# Designing an antibody Fv against a DUF1617 family protein

This site posed a problem of mixed chemistry. It was largely helical, with small nonpolar side chains lying among asparagines, acids and bases, so a binder had to cover hydrophobic surface while finding partners for the polar groups it buried. The target was a DUF1617 family protein, possibly a single domain of it, and the binder was an antibody Fv. Nothing here was measured: every structure and every outcome was a computational prediction.

Target sequence: MTKTIELQNADLVPTGNFLAGLKLKGKASRGRTKLIKLLEAKNKEYNEDREEIRDPYFLHDDKGNRVTKDNNYVLKDETKGSDLNKELADLAKEKAVIEFTEYSEKLQALYEALANYDYELSNTDALVYDLLMDELENDFEKEGK

Starting Fv: VH: DVQLQESGPSLVKPSQTLSLTCSVTGDSGNSWYNSWIRKFPGNRLEYMGYVLLSGSTYYNPSLKSRISITRDTSKNQYYLDLNSVTTEDTATYYCANLYYGYWGQGTLVTVSA VL: DIVLTQSPATLSVTPGNSVSLSCRASQSVVVSLHWYQQKSHESPRLLIKYASLRMSGIPSRFSGSGSGTDFTLSINSVETEDFGMYFCQQDFSEPPTFGGGTKLEIK

Predicted starting complex, target first:
Amino acid sequence: MTKTIELQNADLVPTGNFLAGLKLKGKASRGRTKLIKLLEAKNKEYNEDREEIRDPYFLHDDKGNRVTKDNNYVLKDETKGSDLNKELADLAKEKAVIEFTEYSEKLQALYEALANYDYELSNTDALVYDLLMDELENDFEKEGK
Amino acid sequence: DVQLQESGPSLVKPSQTLSLTCSVTGDSGNSWYNSWIRKFPGNRLEYMGYVLLSGSTYYNPSLKSRISITRDTSKNQYYLDLNSVTTEDTATYYCANLYYGYWGQGTLVTVSA
Amino acid sequence: DIVLTQSPATLSVTPGNSVSLSCRASQSVVVSLHWYQQKSHESPRLLIKYASLRMSGIPSRFSGSGSGTDFTLSINSVETEDFGMYFCQQDFSEPPTFGGGTKLEIK
């Protein structure tokens, strides 16, 4: 019923760049474009969530602006730096859920084009390819069985 | 192969707007994550921001509202505008795609009265 | 922002010898740490992606290792063409950030 791709937040940008570089046509290309749009929305959410986590840790001036020193924000309490780092790392590992049910036919075309992709992938692109294909296989191979 | 090329003025007066163009050519001429980066005298690199295929942007907070990054997908170009420059903005400016490690040749912009 | 601290700032080496360059991150970047070479008047050249993945066309004398916060770029049997600046870069967390660089120069 609901069709989703689950990616760690840290994988949103790599996946978008991978998709943008694909040589596709027809419905598969339209599917790639729709998926990129969905990834952009999730990346915006991720950036907003990062700022919500970071802001309470930083020192602010009388106008509510973050204080900077040497191009870095200043922590209110320097002993809390490791806590902030852990929260950001945890957020980066959280799954973004990309729902694509209304684009299912286009993403199926994208999946089939990726499964038969004739062009050599760089090592970097190959890592992202495997990640994305695992998610698409869950939606299209599992459901069709 | 993808190539990136910066263009624009090499000299800008204080308080003016610095405007640069990145032209992208090659097999994957449109990258999703189009960035501007600058290198100050003394070799410090600063990430300035990016623009996505949709036109959505991210800007380094250190540049606040002074920065604007835009794109024209029909020309495979994207642009940097940096407002109200000072001598501290003197740097070599690069356009780049950090996912692939593609950088332009860089263009030195001097801010001087 | 994630601060990347490179050491040493300058490394003098006789060609044929091996060197190691250090990059330390202020927080874990897992393996999202990449290495660049930049020679005078050239753009940066990506050598190593994801801590240890050597890019196509990069000589095997270059290798990378590490994860989390401590990373190393190794150059076995340095050649005269290897002299220049070396930067680490992270993109685990936005904004991407760069180390201050290590200058590799002839002894």

HC and LC mark the binder's heavy and light chains, numbered sequentially rather than by an antibody scheme. Residues without either label belong to the target. Each trial made a single change to the parent sequence, meaning the best design up to that point, and was compared with it.

## 1. HC S28A

HC S28A left predicted affinity about the same. The serine, in CDR-H1, had only grazed target G21, and the alanine made no consistent contact. The hydroxyl apparently contributed little at this edge of the interface. The parent sequence kept its serine.

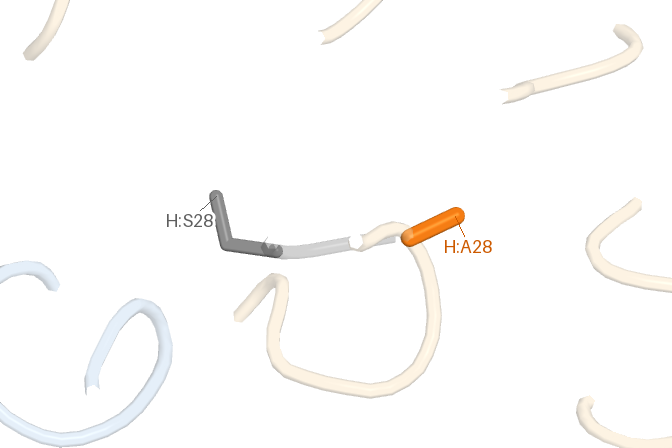
HC S28A, with the old binder laid onto the new pose and no target residue near enough to draw; close-ups show the old side chain in gray, the new one in orange and target residues in blue. The close-ups each come from a single predicted structure, whose polar contacts are dashed; the text follows the consensus of the predictions, so the two can differ.

## 2. HC N97V

With HC N97V, predicted affinity fell. This CDR-H3 asparagine had hydrogen-bonded to target N17, a natural pairing because each amide can both donate and accept. The valine variant could not be placed reliably on the target. Valine has no polar side-chain group, so it probably left N17 short of a partner. The change was dropped.

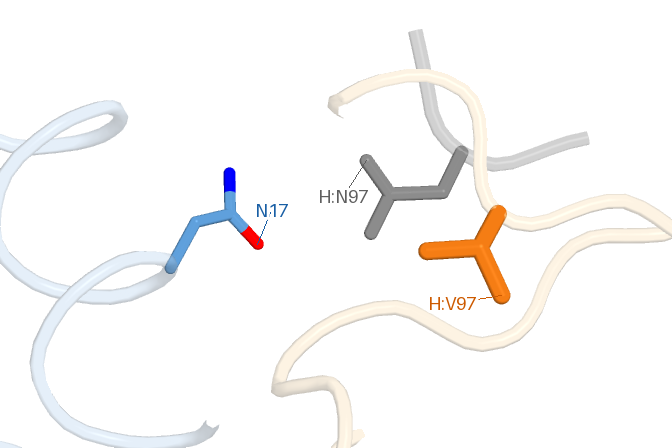
HC N97V beside target N17.

## 3. HC Y99H

HC Y99H underperformed in silico. The CDR-H3 tyrosine had lain against target P14, N17, T124 and V128 while hydrogen-bonding to D125 and the T124 backbone. With histidine, the binding geometry became uncertain. A smaller, more polar ring may have been unable to cover the same surface and reach the same partners. Tyrosine stayed.

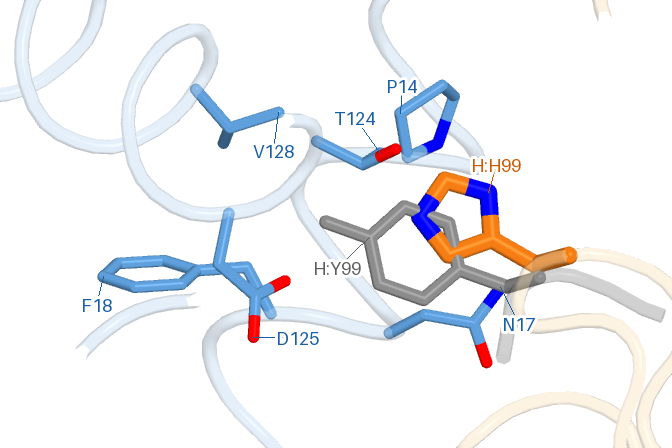
HC Y99H among target P14, N17, F18, T124, D125 and V128.

## 4. HC W32Y

HC W32Y was predicted to boost binding. In CDR-H1, tryptophan had rested on target V13, G16, N17, I36 and E40, with a hydrogen bond to E40. Tyrosine kept that bond and most of the packing, giving up V13 and picking up A20.

Glycine and alanine leave a shallow patch on a helix where a flat ring can lie close. Tyrosine may have fitted this patch better, with a hydroxyl well suited to the E40 carboxylate. The variant became the parent sequence.

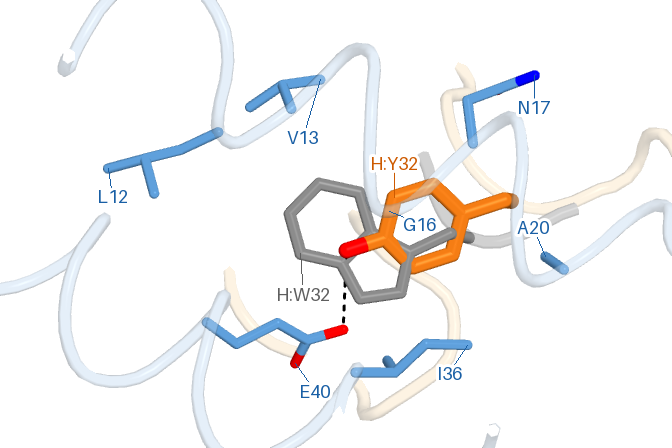
HC W32Y with target L12, V13, G16, N17, A20, I36 and E40.

## 5. HC Y32M

The modelled interaction got much weaker with HC Y32M. Tyrosine had covered the surface around target G16, A20 and I36 and bonded to E40, whereas methionine yielded no dependable model of the complex. Both tryptophan and tyrosine offered a rigid ring and a hydrogen-bond donor. Methionine has neither, which suggested that hydrophobicity alone was not enough here. Tyrosine was retained.

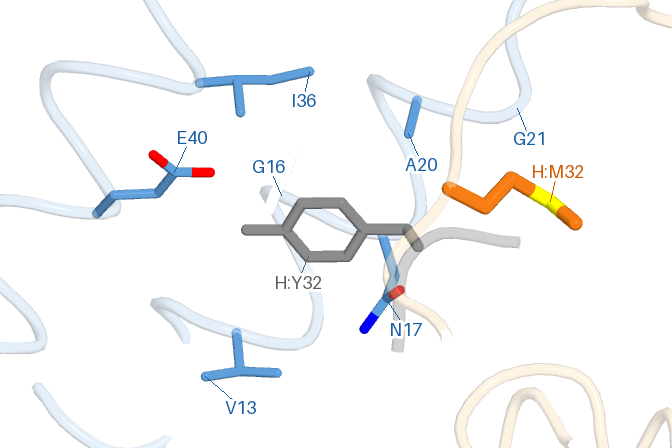
HC Y32M with target V13, G16, N17, A20, G21, I36 and E40.

## 6. HC Y100W

Predicted affinity fell sharply with HC Y100W. This CDR-H3 tyrosine had leaned against target D125 and hydrogen-bonded to it. The tryptophan variant's position on the target was unresolved. Indole can also donate a hydrogen bond, but it is wider and holds its donor elsewhere, so it may have crowded the site or missed the carboxylate. The change was discarded.

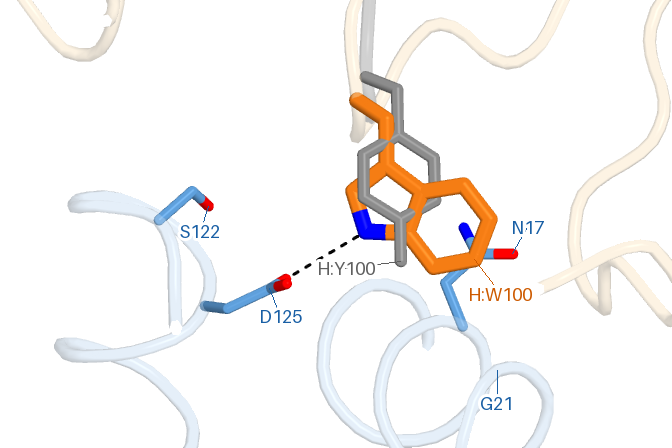
HC Y100W near target N17, G21, S122 and D125.

## 7. LC Y50R

LC Y50R was predicted to diminish binding. The CDR-L2 tyrosine had sat against target L127, while arginine found no lasting contact. An aromatic face makes a good cover for leucine, and a flexible, charged side chain was probably a poor substitute. The parent sequence was unchanged.

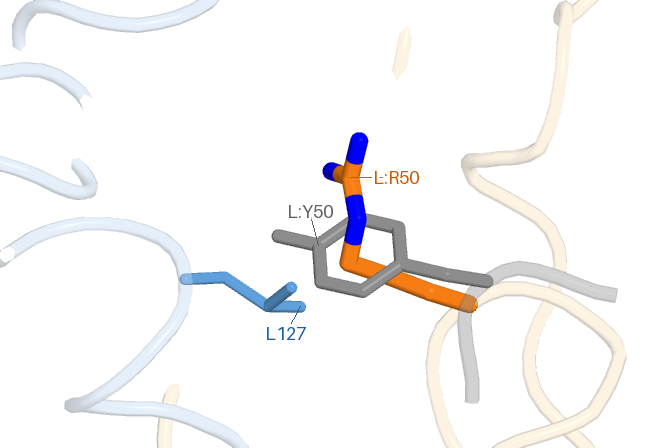
LC Y50R beside target L127.

## 8. LC K49Y

LC K49Y underperformed by a wide margin in silico. This framework lysine, just before CDR-L2, had touched target T124 without forming a salt bridge. With tyrosine, no trustworthy arrangement of the complex emerged. The ring may have been too bulky for a space that suited a slender chain, although the loss of charge could also have mattered. Lysine was kept.

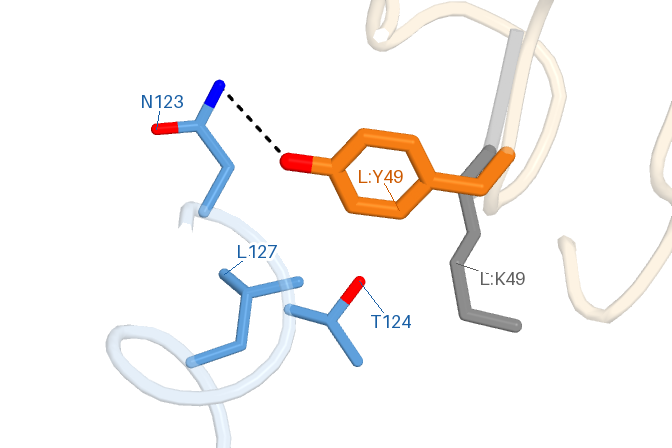
LC K49Y with target N123, T124 and L127.

## 9. HC N97S

HC N97S made the modelled interaction far weaker. Asparagine had supplied a hydrogen bond to target N17, and the serine variant, like the earlier valine one, could not be positioned with confidence. Serine is polar but shorter, so polarity alone did not seem sufficient. Together the two results pointed to a need for the amide's reach and bonding geometry. Asparagine remained.

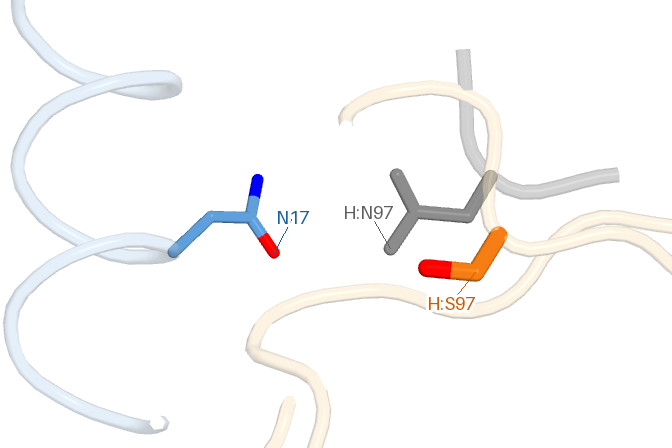
HC N97S beside target N17.

## 10. HC Y33D

Predicted affinity rose with HC Y33D. The CDR-H1 tyrosine had pressed against target V13 and N17, whereas aspartate hydrogen-bonded to N17 through its own backbone. Other contacts appeared as well: HC Y32 reached V13, the HC S54 backbone bonded to E40, and HC P61 met R54.

Since the new bond came from the main chain, the carboxylate could not simply be credited. Removing a bulky ring may instead have let the heavy chain settle more snugly. The change was carried forward.

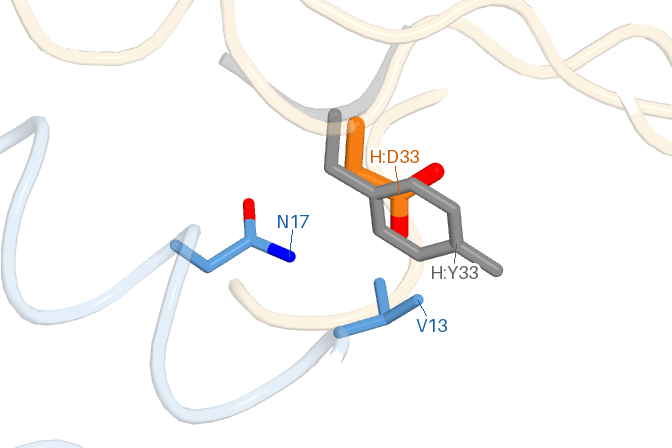
HC Y33D with target V13 and N17.

## 11. LC L53F

LC L53F made no appreciable difference to predicted binding. Leucine and phenylalanine at this CDR-L2 position both contacted target N123 and L127, so the larger side chain gained no new partner. The backbone bond from HC D33 to N17 disappeared, with no evident net cost. The position seemed to tolerate either hydrophobic residue, and leucine stayed.

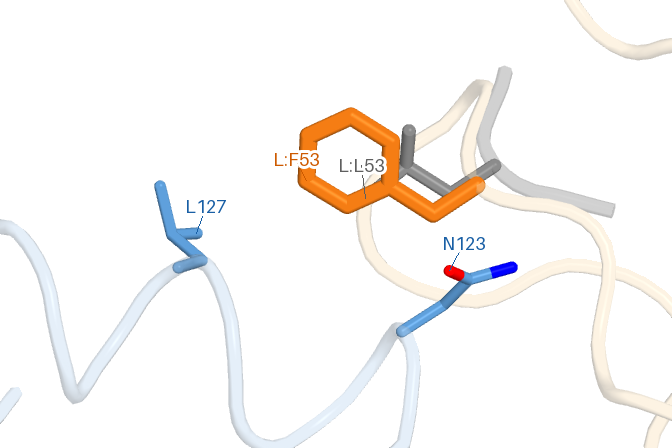
LC L53F with target N123 and L127.

## 12. LC Q27Y

LC Q27Y outperformed the parent sequence in silico. The CDR-L1 glutamine had touched target N85 and hydrogen-bonded to its backbone. Tyrosine gave up that bond but extended along the helix over N85, K86 and A89. A ring can lie against an alanine methyl and the aliphatic stem of a lysine, and this broader coverage plausibly outweighed the lost bond. The change joined the parent sequence.

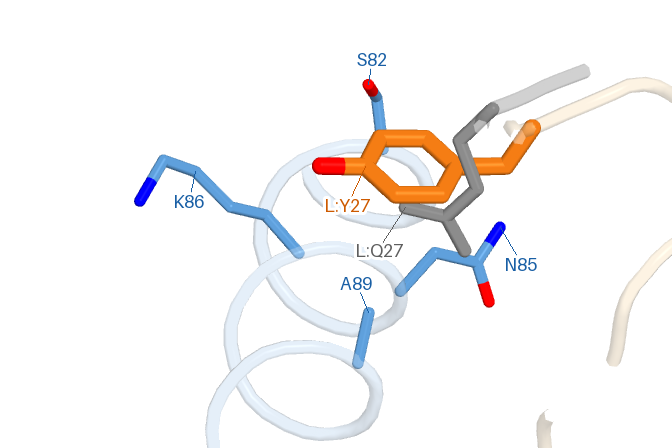
LC Q27Y with target S82, N85, K86 and A89.

## 13. LC V30L

The modelled interaction got weaker with LC V30L. Valine and leucine at this CDR-L1 position each merely brushed target K93, so the contacts did not explain the result. An effect on loop shape was possible but not shown. Valine was retained.

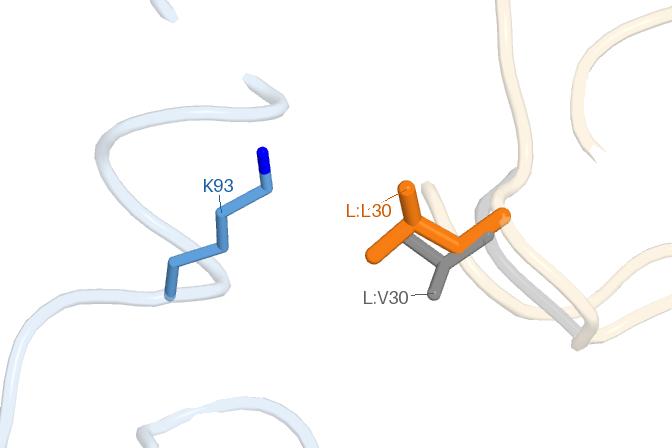
LC V30L beside target K93.

## 14. HC L52F

With HC L52F, predicted affinity fell. The CDR-H2 leucine had nestled against target V13 and E40, and phenylalanine kept both while adding N43. Elsewhere, HC Y58 met N47, HC P61 met E51, and LC D1 formed a salt bridge with R54. However, the backbone hydrogen bonds from HC S54 to E40 and from LC E94 to R54 were lost.

The larger ring may have shifted the Fv, exchanging well-placed bonds for less useful contacts. The change was not kept.

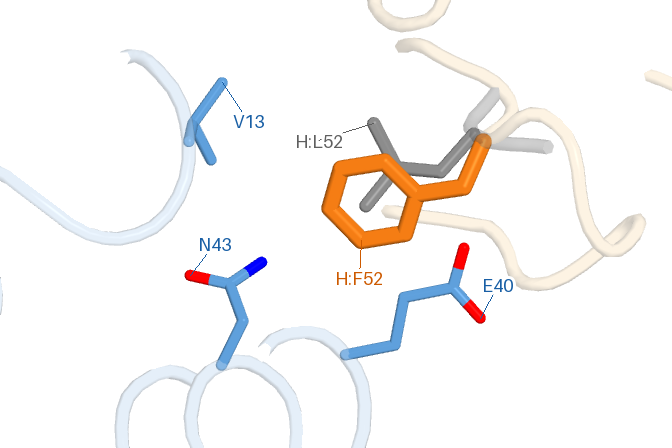
HC L52F with target V13, E40 and N43.

## The resulting design

The best design overall came from trial 12 and combined HC W32Y, HC Y33D and LC Q27Y. It greatly outperformed the starting Fv in silico, and its interface was modelled with confidence.

Final Fv: VH: DVQLQESGPSLVKPSQTLSLTCSVTGDSGNSYDNSWIRKFPGNRLEYMGYVLLSGSTYYNPSLKSRISITRDTSKNQYYLDLNSVTTEDTATYYCANLYYGYWGQGTLVTVSA VL: DIVLTQSPATLSVTPGNSVSLSCRASYSVVVSLHWYQQKSHESPRLLIKYASLRMSGIPSRFSGSGSGTDFTLSINSVETEDFGMYFCQQDFSEPPTFGGGTKLEIK

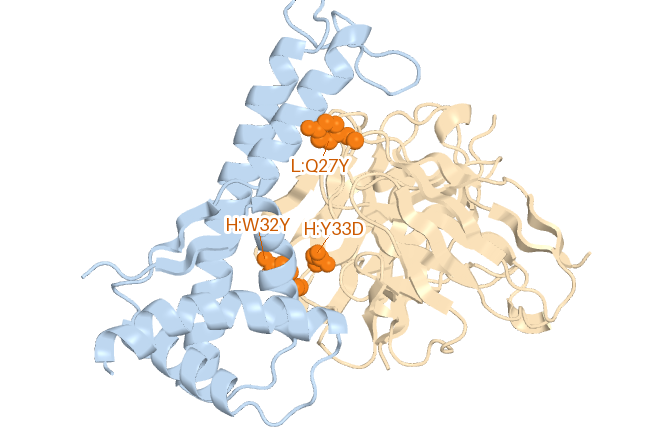
The whole final complex, with the target in pale blue, the binder in pale orange and side chains that differ from the start as orange spheres.

## What the predictions favored at this site

On the heavy chain, the predictions favored aromatic residues with suitably placed hydrogen-bond donors. HC Y32 covered the target's V13, G16, A20 and I36 patch and bonded to E40. HC Y99 spanned P14, F18, T124 and V128, and both it and HC Y100 bonded to D125. Target N17 was best served by the amide of HC N97, with HC D33 as a small, polar neighbour. Leucine suited HC position 52, beside V13 and E40.

On the light chain, the models favored a ring at position 27 over target N85, K86 and A89, tyrosine at 50 against L127, and lysine at 49 against T124. Other contacts in the final model went untested, including LC F92 against A89, A92 and K93, the salt bridge from LC E94 to R50, and the hydrogen bond from HC Y50 to N43.

The predictions argued against replacing the HC N97 amide, removing the ring at HC Y32 or LC Y50, and shrinking HC Y99. They also disfavored bulkier side chains at HC Y100, HC L52, LC K49 and LC V30, while the changes at HC S28 and LC L53 offered no gain. Overall, they favored rings where the helices offered open surface, and polar groups of the right length facing N17, E40 and D125.